Engineer: The target is a plasmid stabilization system protein from Actinomycetes: MNWHVSRSPHTIDAILGLPVEAQLALLDLIEALEVDPYAVSEPYGIDDKITRQASFGEHGLLVMLVNPLTSRITPLSFMWTG

The starting binder is this nanobody: EVQLVESGGGLVQAGGSLRLFCAASGFIDRILLTAWLRQAPGKRREWVALILEDGSTSYAKSVKDRFTISRDNAKNTVSLQMNSLKPEDTAIYFCAKLYVVRGEVSASWGQGTQVTVSS

Co-folded model of the target and the binder:
């Protein structure tokens, strides 16, 4: 099943604001999310099966909404602590 | 949906040069990043060069000053000029793109092209 990573109004600006190594690490995460977001993520807080987090690279964390009814993933924030 | 095809690989003697090309088919609204990566036998895949949407480039230390990444937006291609090749550059080379299409962020990888550097 193919999943779609939807652009929020700020998603592109958030990605472009990340360091180069973080953007490079997103290649792997985005590909994995398109295959199966549940395989590469875990609940963000209480498991409501919708709000999830996934790591990318050594220092990255993506918080996102995962909607299995539409097969869509909506990024909420990208964080990079390195 | 977007397909990437690498070309230009082959066999070359140490000290020689090759130029790889990455062509994209399909519609892309914005290309955020294009990267070249490589995987040698028995090793993990590693990045070697990338170019960002604004045209800025970055290189892994092992290839800096020997490899040059370039973009031709009119032909929708990215190339990797590889000079002063060494046997340790032997690998399958992949191109990858992080891009936007129809309001979605996506990533695509090519199937790879073999580069073999003999001593």
């Amino acid at each position: 099943m193919n999943w779609h990573v939807s652009r929020s109004p700020h998603t592109i600006d958030a990605i472009l604001g990340l360091p180069v190594e973080a953007q490079l690490a997103l290649l792997d995460l985005i590909e994995a999310l398109e295959v199966d977001p549940y395989a590469v993520s875990e609940p963000y807080g209480i498991d409501d099966k919708i709000t999830r987090q996934a790591s990318f690279g050594e220092h990255g964390l993506l918080v996102m909404l995962v909607n299995p009814l539409t097969s869509r993933i909506t990024p909420l924030s990208f964080m990079w602590t390195g | 949906e977007v397909q990437l095809v690498e070309s230009g690989g082959g066999l070359v003697q140490a000290g020689g040069s090759l130029r790889l090309f990455c062509a994209a088919s399909g519609f892309i609204d914005r290309i955020l990043l294009t990267a070249w990566l490589r995987q040698a036998p028995g090793k993990r895949r590693e990045w070697v060069a990338l170019i960002l949407e604004d045209g800025s480039t970055s290189y892994a230390k092992s290839v800096k000053d020997r490899f040059t990444i370039s973009r031709d937006n009119a032909k929708n291609t990215v190339s990797l000029q590889m000079n002063s090749l060494k046997p340790e550059d032997t690998a399958i080379y992949f191109c990858a793109k992080l891009y936007v299409v129809r309001g979605e962020v996506s990533a695509s990888w090519g199937q790879g092209t073999q580069v073999t550097v003999s001593s």

Where do they meet?

Analyst: The structures and outcomes here are computational estimates, and none is measured. Numbering is sequential along each chain, without an antibody scheme.

The site is mostly helical, with a hydrophobic surface formed by target Ile12, Ile15, Val20, Leu24, Leu27 and Ile30. All three binder CDRs and framework Trp47 rest against it. The CDR3 backbone hydrogen-bonds to a target loop at Val5 and Arg7, while binder Arg45, Trp109 and Ser106 meet an acidic edge at target Asp28, Glu31 and Glu34, respectively.

Engineer: Call the best design so far the parent, and compare each mutant with it. What does L98E do?

Analyst: It is expected to reduce affinity sharply. Leu98 in CDR3 lies against target Ile30, whereas the mutant cannot be placed reliably. Burying a charge beside that hydrophobic side chain is probably costly.

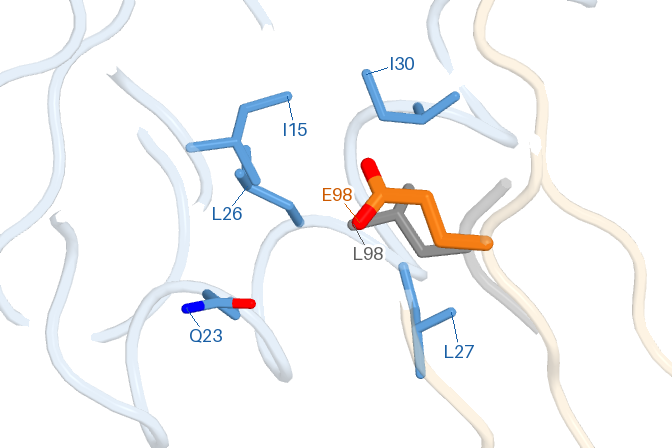
L98E is overlaid on the parent's pose near target Ile15, Leu27 and Ile30, with the old side chain gray, the new one orange and target residues blue. Throughout, dashed lines are the polar contacts of just the one model drawn; only those that persist from model to model count as bonds in the text.

Engineer: And A107L, also in CDR3?

Analyst: This too is expected to reduce affinity greatly. Binder Ala107 sits against target Leu27 and Ile30, and with leucine no dependable binding mode emerges. Leucine is still hydrophobic, so limited room is the likely problem.

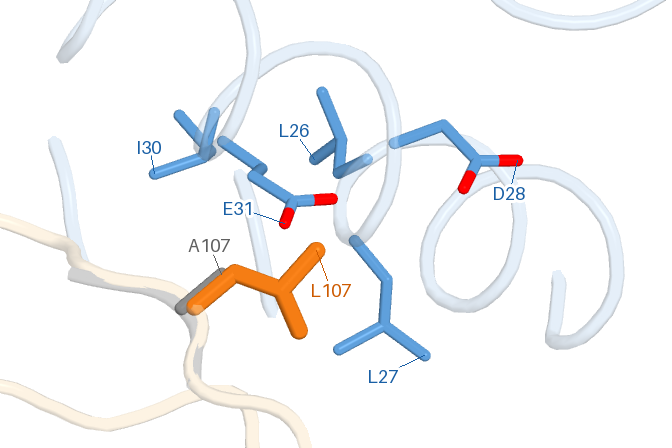
A107L is overlaid on the parent's pose beside target Leu27, Ile30 and Glu31.

Engineer: What about L98W with A107H?

Analyst: Together they are expected to reduce affinity severely. Both original side chains touch target Ile30, and the mutant's placement is uncertain. The rings may crowd that patch, though their individual effects cannot be separated.

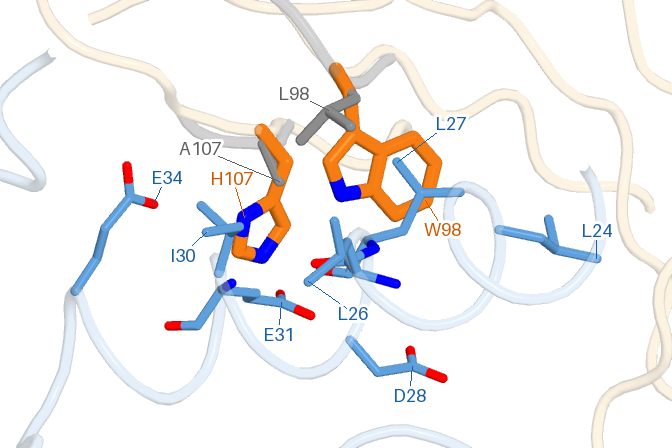
L98W and A107H are overlaid on the parent's pose around target Leu27, Ile30 and Glu34.

Engineer: How does L50E fare in CDR2?

Analyst: A large reduction in affinity is expected. Binder Leu50 covers target Val20 and Leu24, but the glutamate mutant has no trustworthy docking position. A carboxylate presumably gives up water there without finding a polar partner.

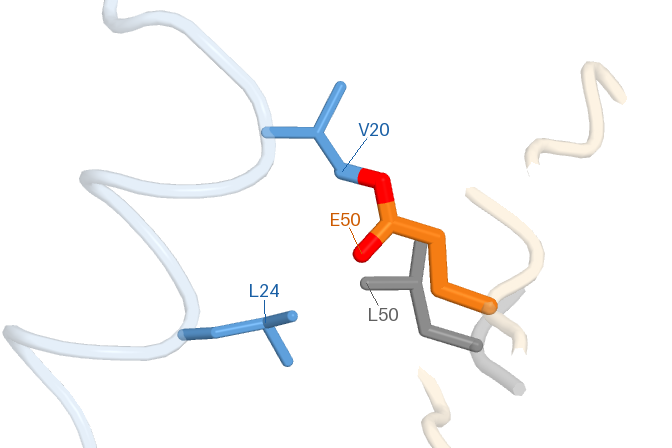
L50E is shown with target Val20 and Leu24.

Engineer: What happens with V105S?

Analyst: It is expected to reduce affinity steeply. Binder Val105 makes a backbone hydrogen bond with target Val5 and nestles among Val5, Ile15 and Ile30. The mutant's contacts are unresolved. Serine could make the same backbone bond, which suggests that the hydrophobic side chain matters.

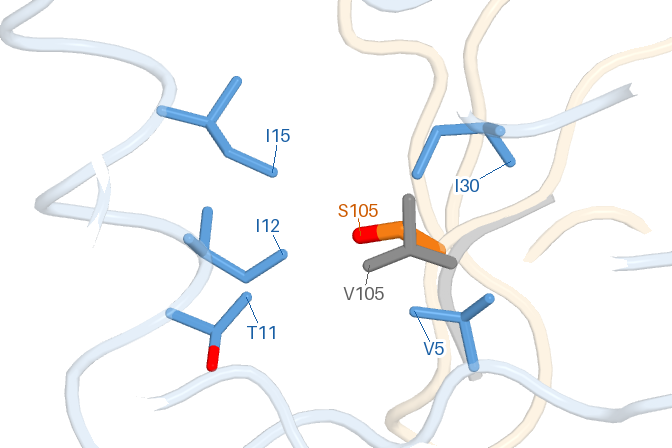
V105S is overlaid on the parent's pose near target Val5, Ile15 and Ile30.

Engineer: And A107R?

Analyst: Arginine is expected to reduce affinity greatly. Alanine's fit against target Leu27 and Ile30 gives way to an uncertain arrangement. Target Glu31 and Glu34 offer opposite charges nearby, but apparently cannot compensate for the bulk.

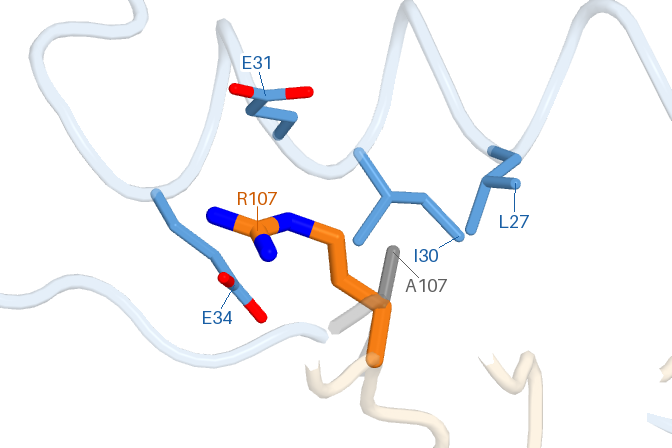
A107R is shown with target Leu27, Ile30, Glu31 and Glu34.

Engineer: What does S106T do?

Analyst: Expected affinity is about the same, so the parent stays. Serine and threonine both hydrogen-bond to target Glu34, and the shared hydroxyl may explain the tolerance. Elsewhere, binder Leu98 gains contact with target Leu27, while binder Val105 loses target Ile30.

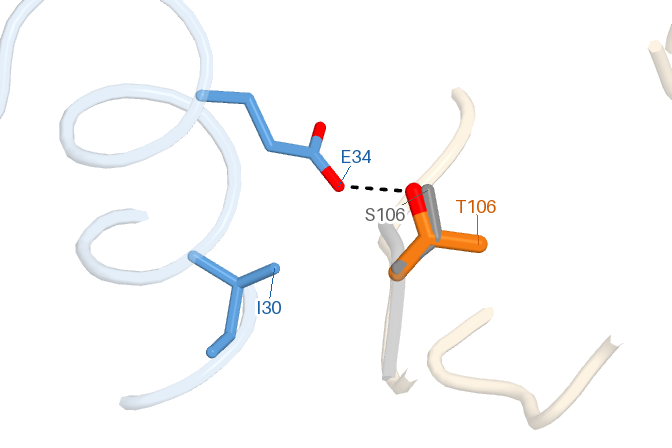
S106T is shown beside target Ile30 and Glu34.

Engineer: How about L33F in CDR1?

Analyst: This replacement is expected to enhance affinity, and the mutant becomes the parent. Phenylalanine meets target Gln23 and Leu27 just as leucine does, but its broad ring may cover them more fully. Contact with target Val20 passes from binder Leu50 to Trp47, and binder Val105 loses target Ile15 and Ile30, so the contacts alone do not explain the gain.

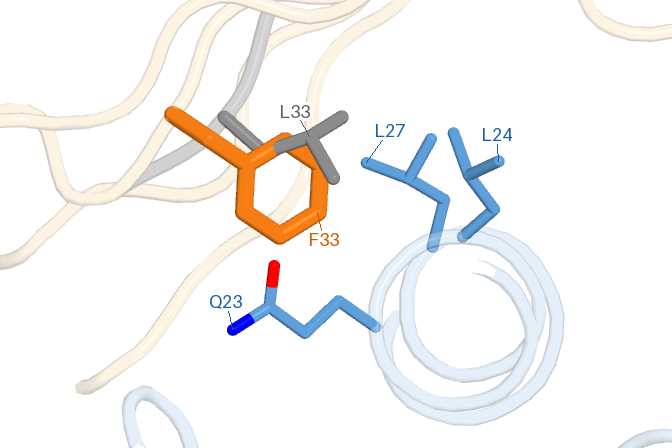
L33F is shown with target Gln23, Leu24 and Leu27.

Engineer: And L52Y in CDR2?

Analyst: Tyrosine is expected to enhance affinity and is carried forward alongside Phe33. Binder Leu52 only grazes target Gln23. Tyr52 lies against target Leu16 and Gln23 and hydrogen-bonds to the latter, so a ring bearing a hydroxyl seems suited to this partly polar spot. Binder Leu98 also picks up target Leu27.

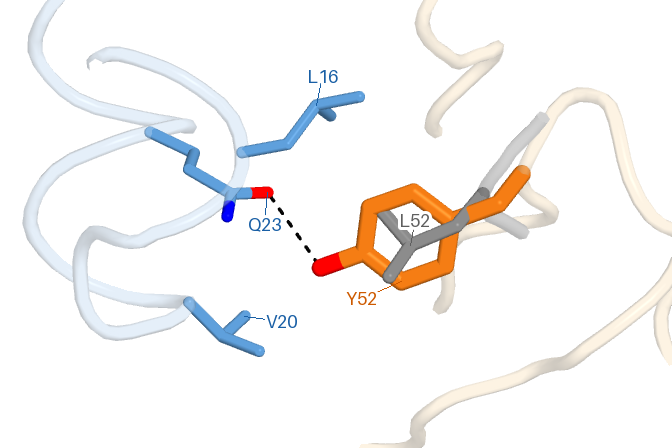
L52Y is shown with target Leu16, Val20 and Gln23.

Engineer: What comes of combining E104F and V105I?

Analyst: The pair is expected to enhance affinity, and both enter the parent. Binder Glu104 has a hydrogen bond to target His4 and a salt bridge to target Arg72. Phenylalanine gives these up and lies across target His4, Val5 and Arg72. Binder Ile105 keeps valine's backbone bond to target Val5 and contact with Arg7, and adds Thr11.

Elsewhere, binder Arg30 reaches target Ile12, and binder Leu32 leaves target Ile15. Broader nonpolar coverage may outweigh the lost polar bonds, but neither replacement can be credited alone.

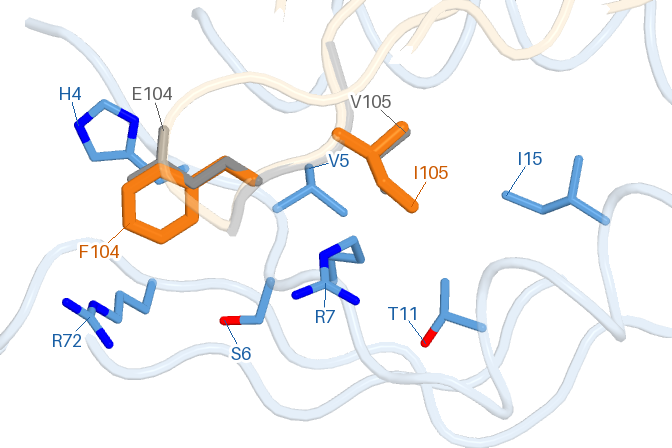
E104F and V105I are shown with target His4, Val5, Arg7, Thr11 and Arg72.

Engineer: What about V100E?

Analyst: It is expected to leave affinity essentially unchanged and is not kept. Binder Val100 rests against target Arg7, and glutamate retains that contact while adding a salt bridge. Another forms between binder Arg44 and target Glu58, while binder Ile105 loses target Thr11. Salt bridges compete with water, which may be why these bring no net gain.

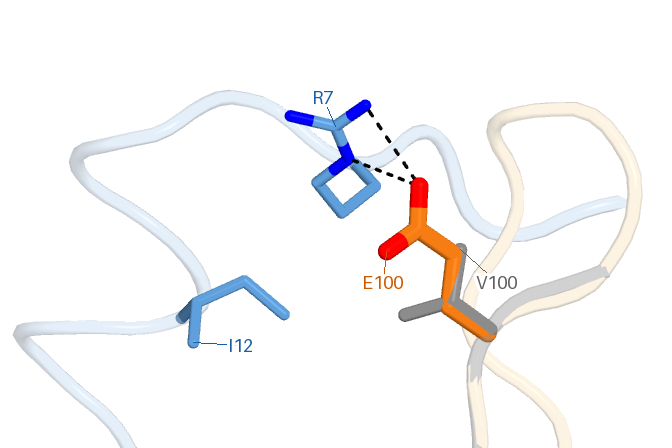
V100E is shown near target Arg7 and Ile12.

Engineer: And R30S together with L98F?

Analyst: That mutant is expected to reduce affinity. Binder Arg30 touches target Ile12, whereas serine has no consistent partner. Binder Phe98 keeps leucine's contacts with target Leu27 and Ile30 and adds Ile15 and Leu26, and binder Leu32, Phe33 and Ile105 gain contacts too. More contact need not mean a better fit: the ring may strain the interface, or the missing arginine may matter.

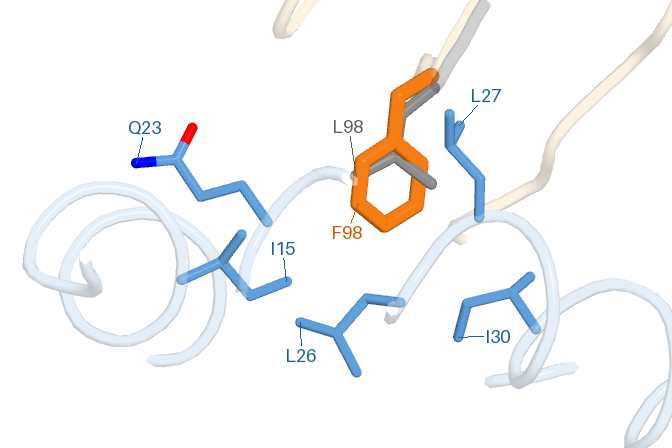
L98F is shown among target Ile15, Leu26, Leu27 and Ile30.

Engineer: How does S58A compare?

Analyst: No appreciable change in affinity is expected, and the parent stands. Serine and alanine alike only brush target Val20, so this CDR2 position seems peripheral.

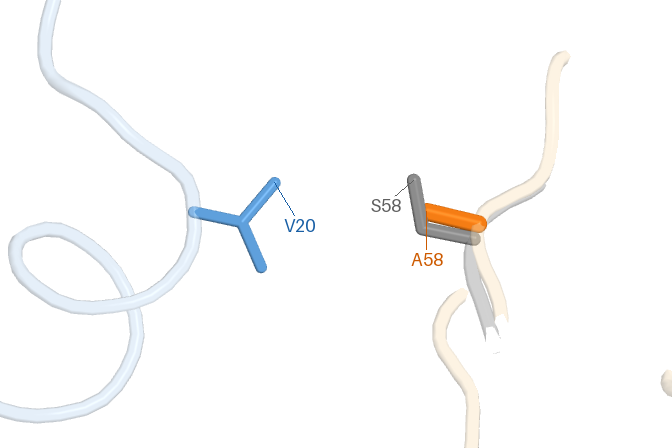
S58A is shown beside target Val20.

Engineer: What does L98V do?

Analyst: Valine is expected to reduce affinity. It touches target Leu27 and Ile30 as leucine does, and binder Leu32 regains target Ile15, so no lost contact explains the result. The shorter side chain may fill the space less completely.

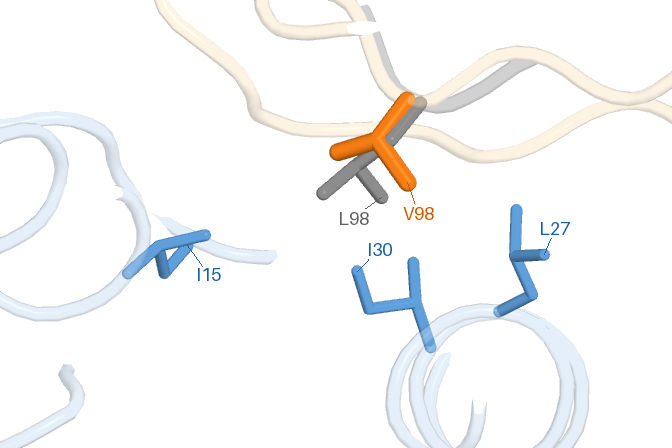
L98V is shown with target Ile15, Leu27 and Ile30.

Engineer: And L50W with S58E?

Analyst: These are expected to reduce affinity sharply. Binder Trp50 extends from leucine's partner, target Leu24, to Val20 and Gln23, and binder Glu58 meets target Val20 more closely than serine does. Binder Leu37 gains target Leu24, but binder Ala96 loses target Leu27, binder Leu98 trades target Ile30 for Ile15, and binder Arg30 nears the similarly charged target Arg7. Either the bulky ring or an acid beside a hydrophobic patch could be unsettling the interface.

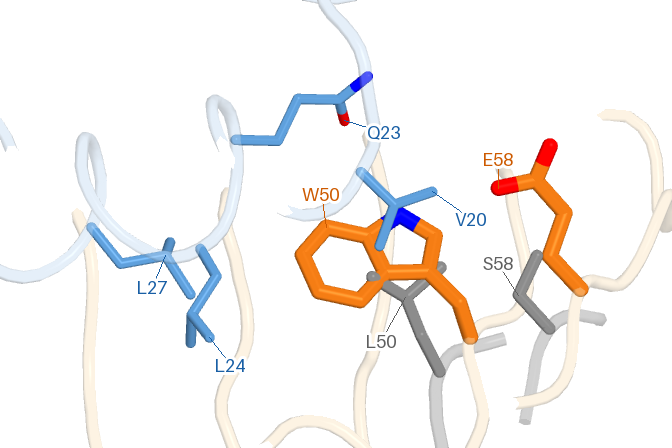
L50W and S58E are shown with target Val20, Gln23, Leu24 and Leu27.

Engineer: What about L50M?

Analyst: Affinity is expected to hold roughly steady, so leucine stays. Methionine preserves the contact with target Leu24, and binder Leu98 adds target Ile15. A flexible hydrophobic side chain of similar size appears acceptable here.

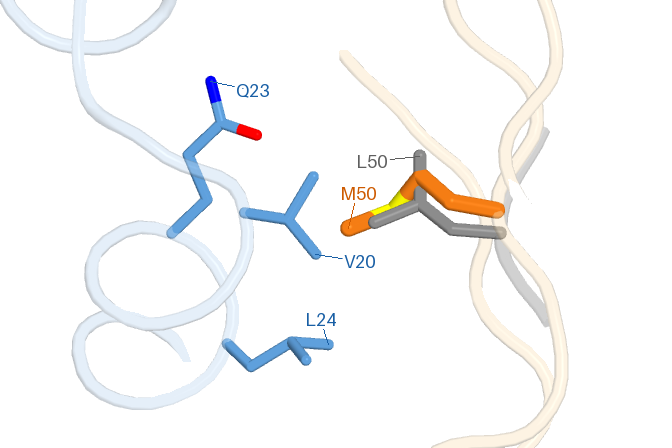
L50M is shown with target Val20, Gln23 and Leu24.

Engineer: And A107E?

Analyst: This replacement is expected to reduce affinity. Glutamate keeps alanine's contacts with target Leu27 and Ile30, but also presses against Glu31 and brings its charge close to both Glu31 and Glu34. Binder Arg30 loses target Ile12, and binder Leu98 loses target Ile30. Size is probably the shared difficulty at this position, with repulsion possibly contributing here.

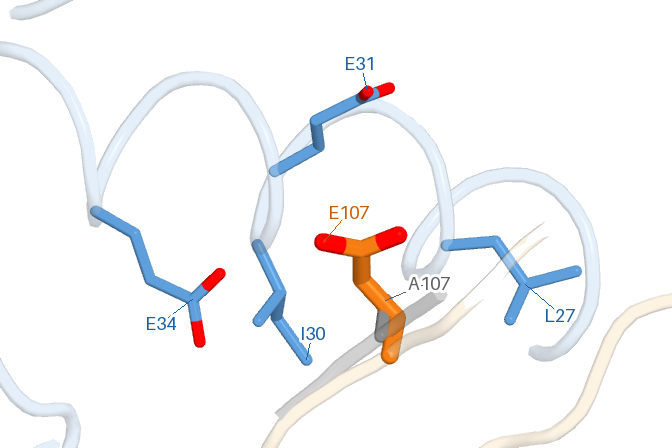
A107E is shown with target Leu27, Ile30, Glu31 and Glu34.

Engineer: Which design ranks highest overall?

Analyst: The one carrying L33F, L52Y, E104F and V105I. Together these are expected to enhance affinity greatly over the start, and the interface is predicted with confidence. Its sequence is: EVQLVESGGGLVQAGGSLRLFCAASGFIDRILFTAWLRQAPGKRREWVALIYEDGSTSYAKSVKDRFTISRDNAKNTVSLQMNSLKPEDTAIYFCAKLYVVRGFISASWGQGTQVTVSS

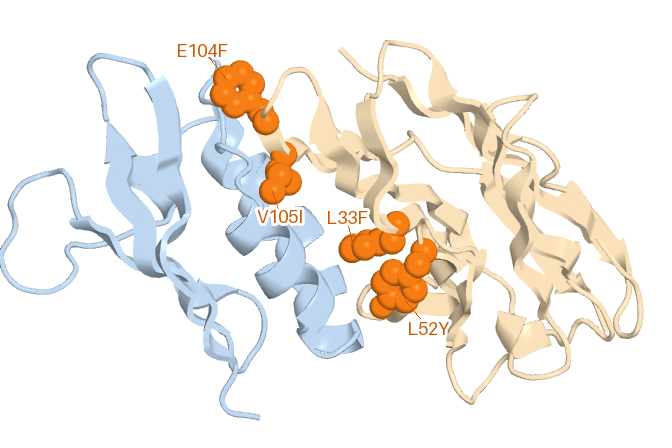
The whole final complex is shown with the target pale blue, the binder pale orange and side chains that differ from the start as orange spheres.

Engineer: What does this target want from a binder?

Analyst: The predictions favor closely sized hydrophobic side chains over the target's helices: leucine at binder position 98 and alanine at 107 against target Leu27 and Ile30, and leucine or methionine at binder 50 against target Leu24. Aromatics suit binder 33 and 52, with phenylalanine over target Gln23 and Leu27 and tyrosine hydrogen-bonding to Gln23.

Along the target loop, they favor binder Phe104 and Ile105 as a pair, with backbone bonds from Gly103 and Ile105. At the acidic edge, the best design keeps binder Arg45 for target Asp28 and a hydroxyl at binder 106 for target Glu34.

They disfavor glutamate at binder 50 or 98, valine at 98, serine at 105 and every larger side chain tried at 107. Large rings at 50 and 98 also fare poorly, though they appear only in double mutants. Extra contacts or salt bridges alone do not ensure higher predicted affinity.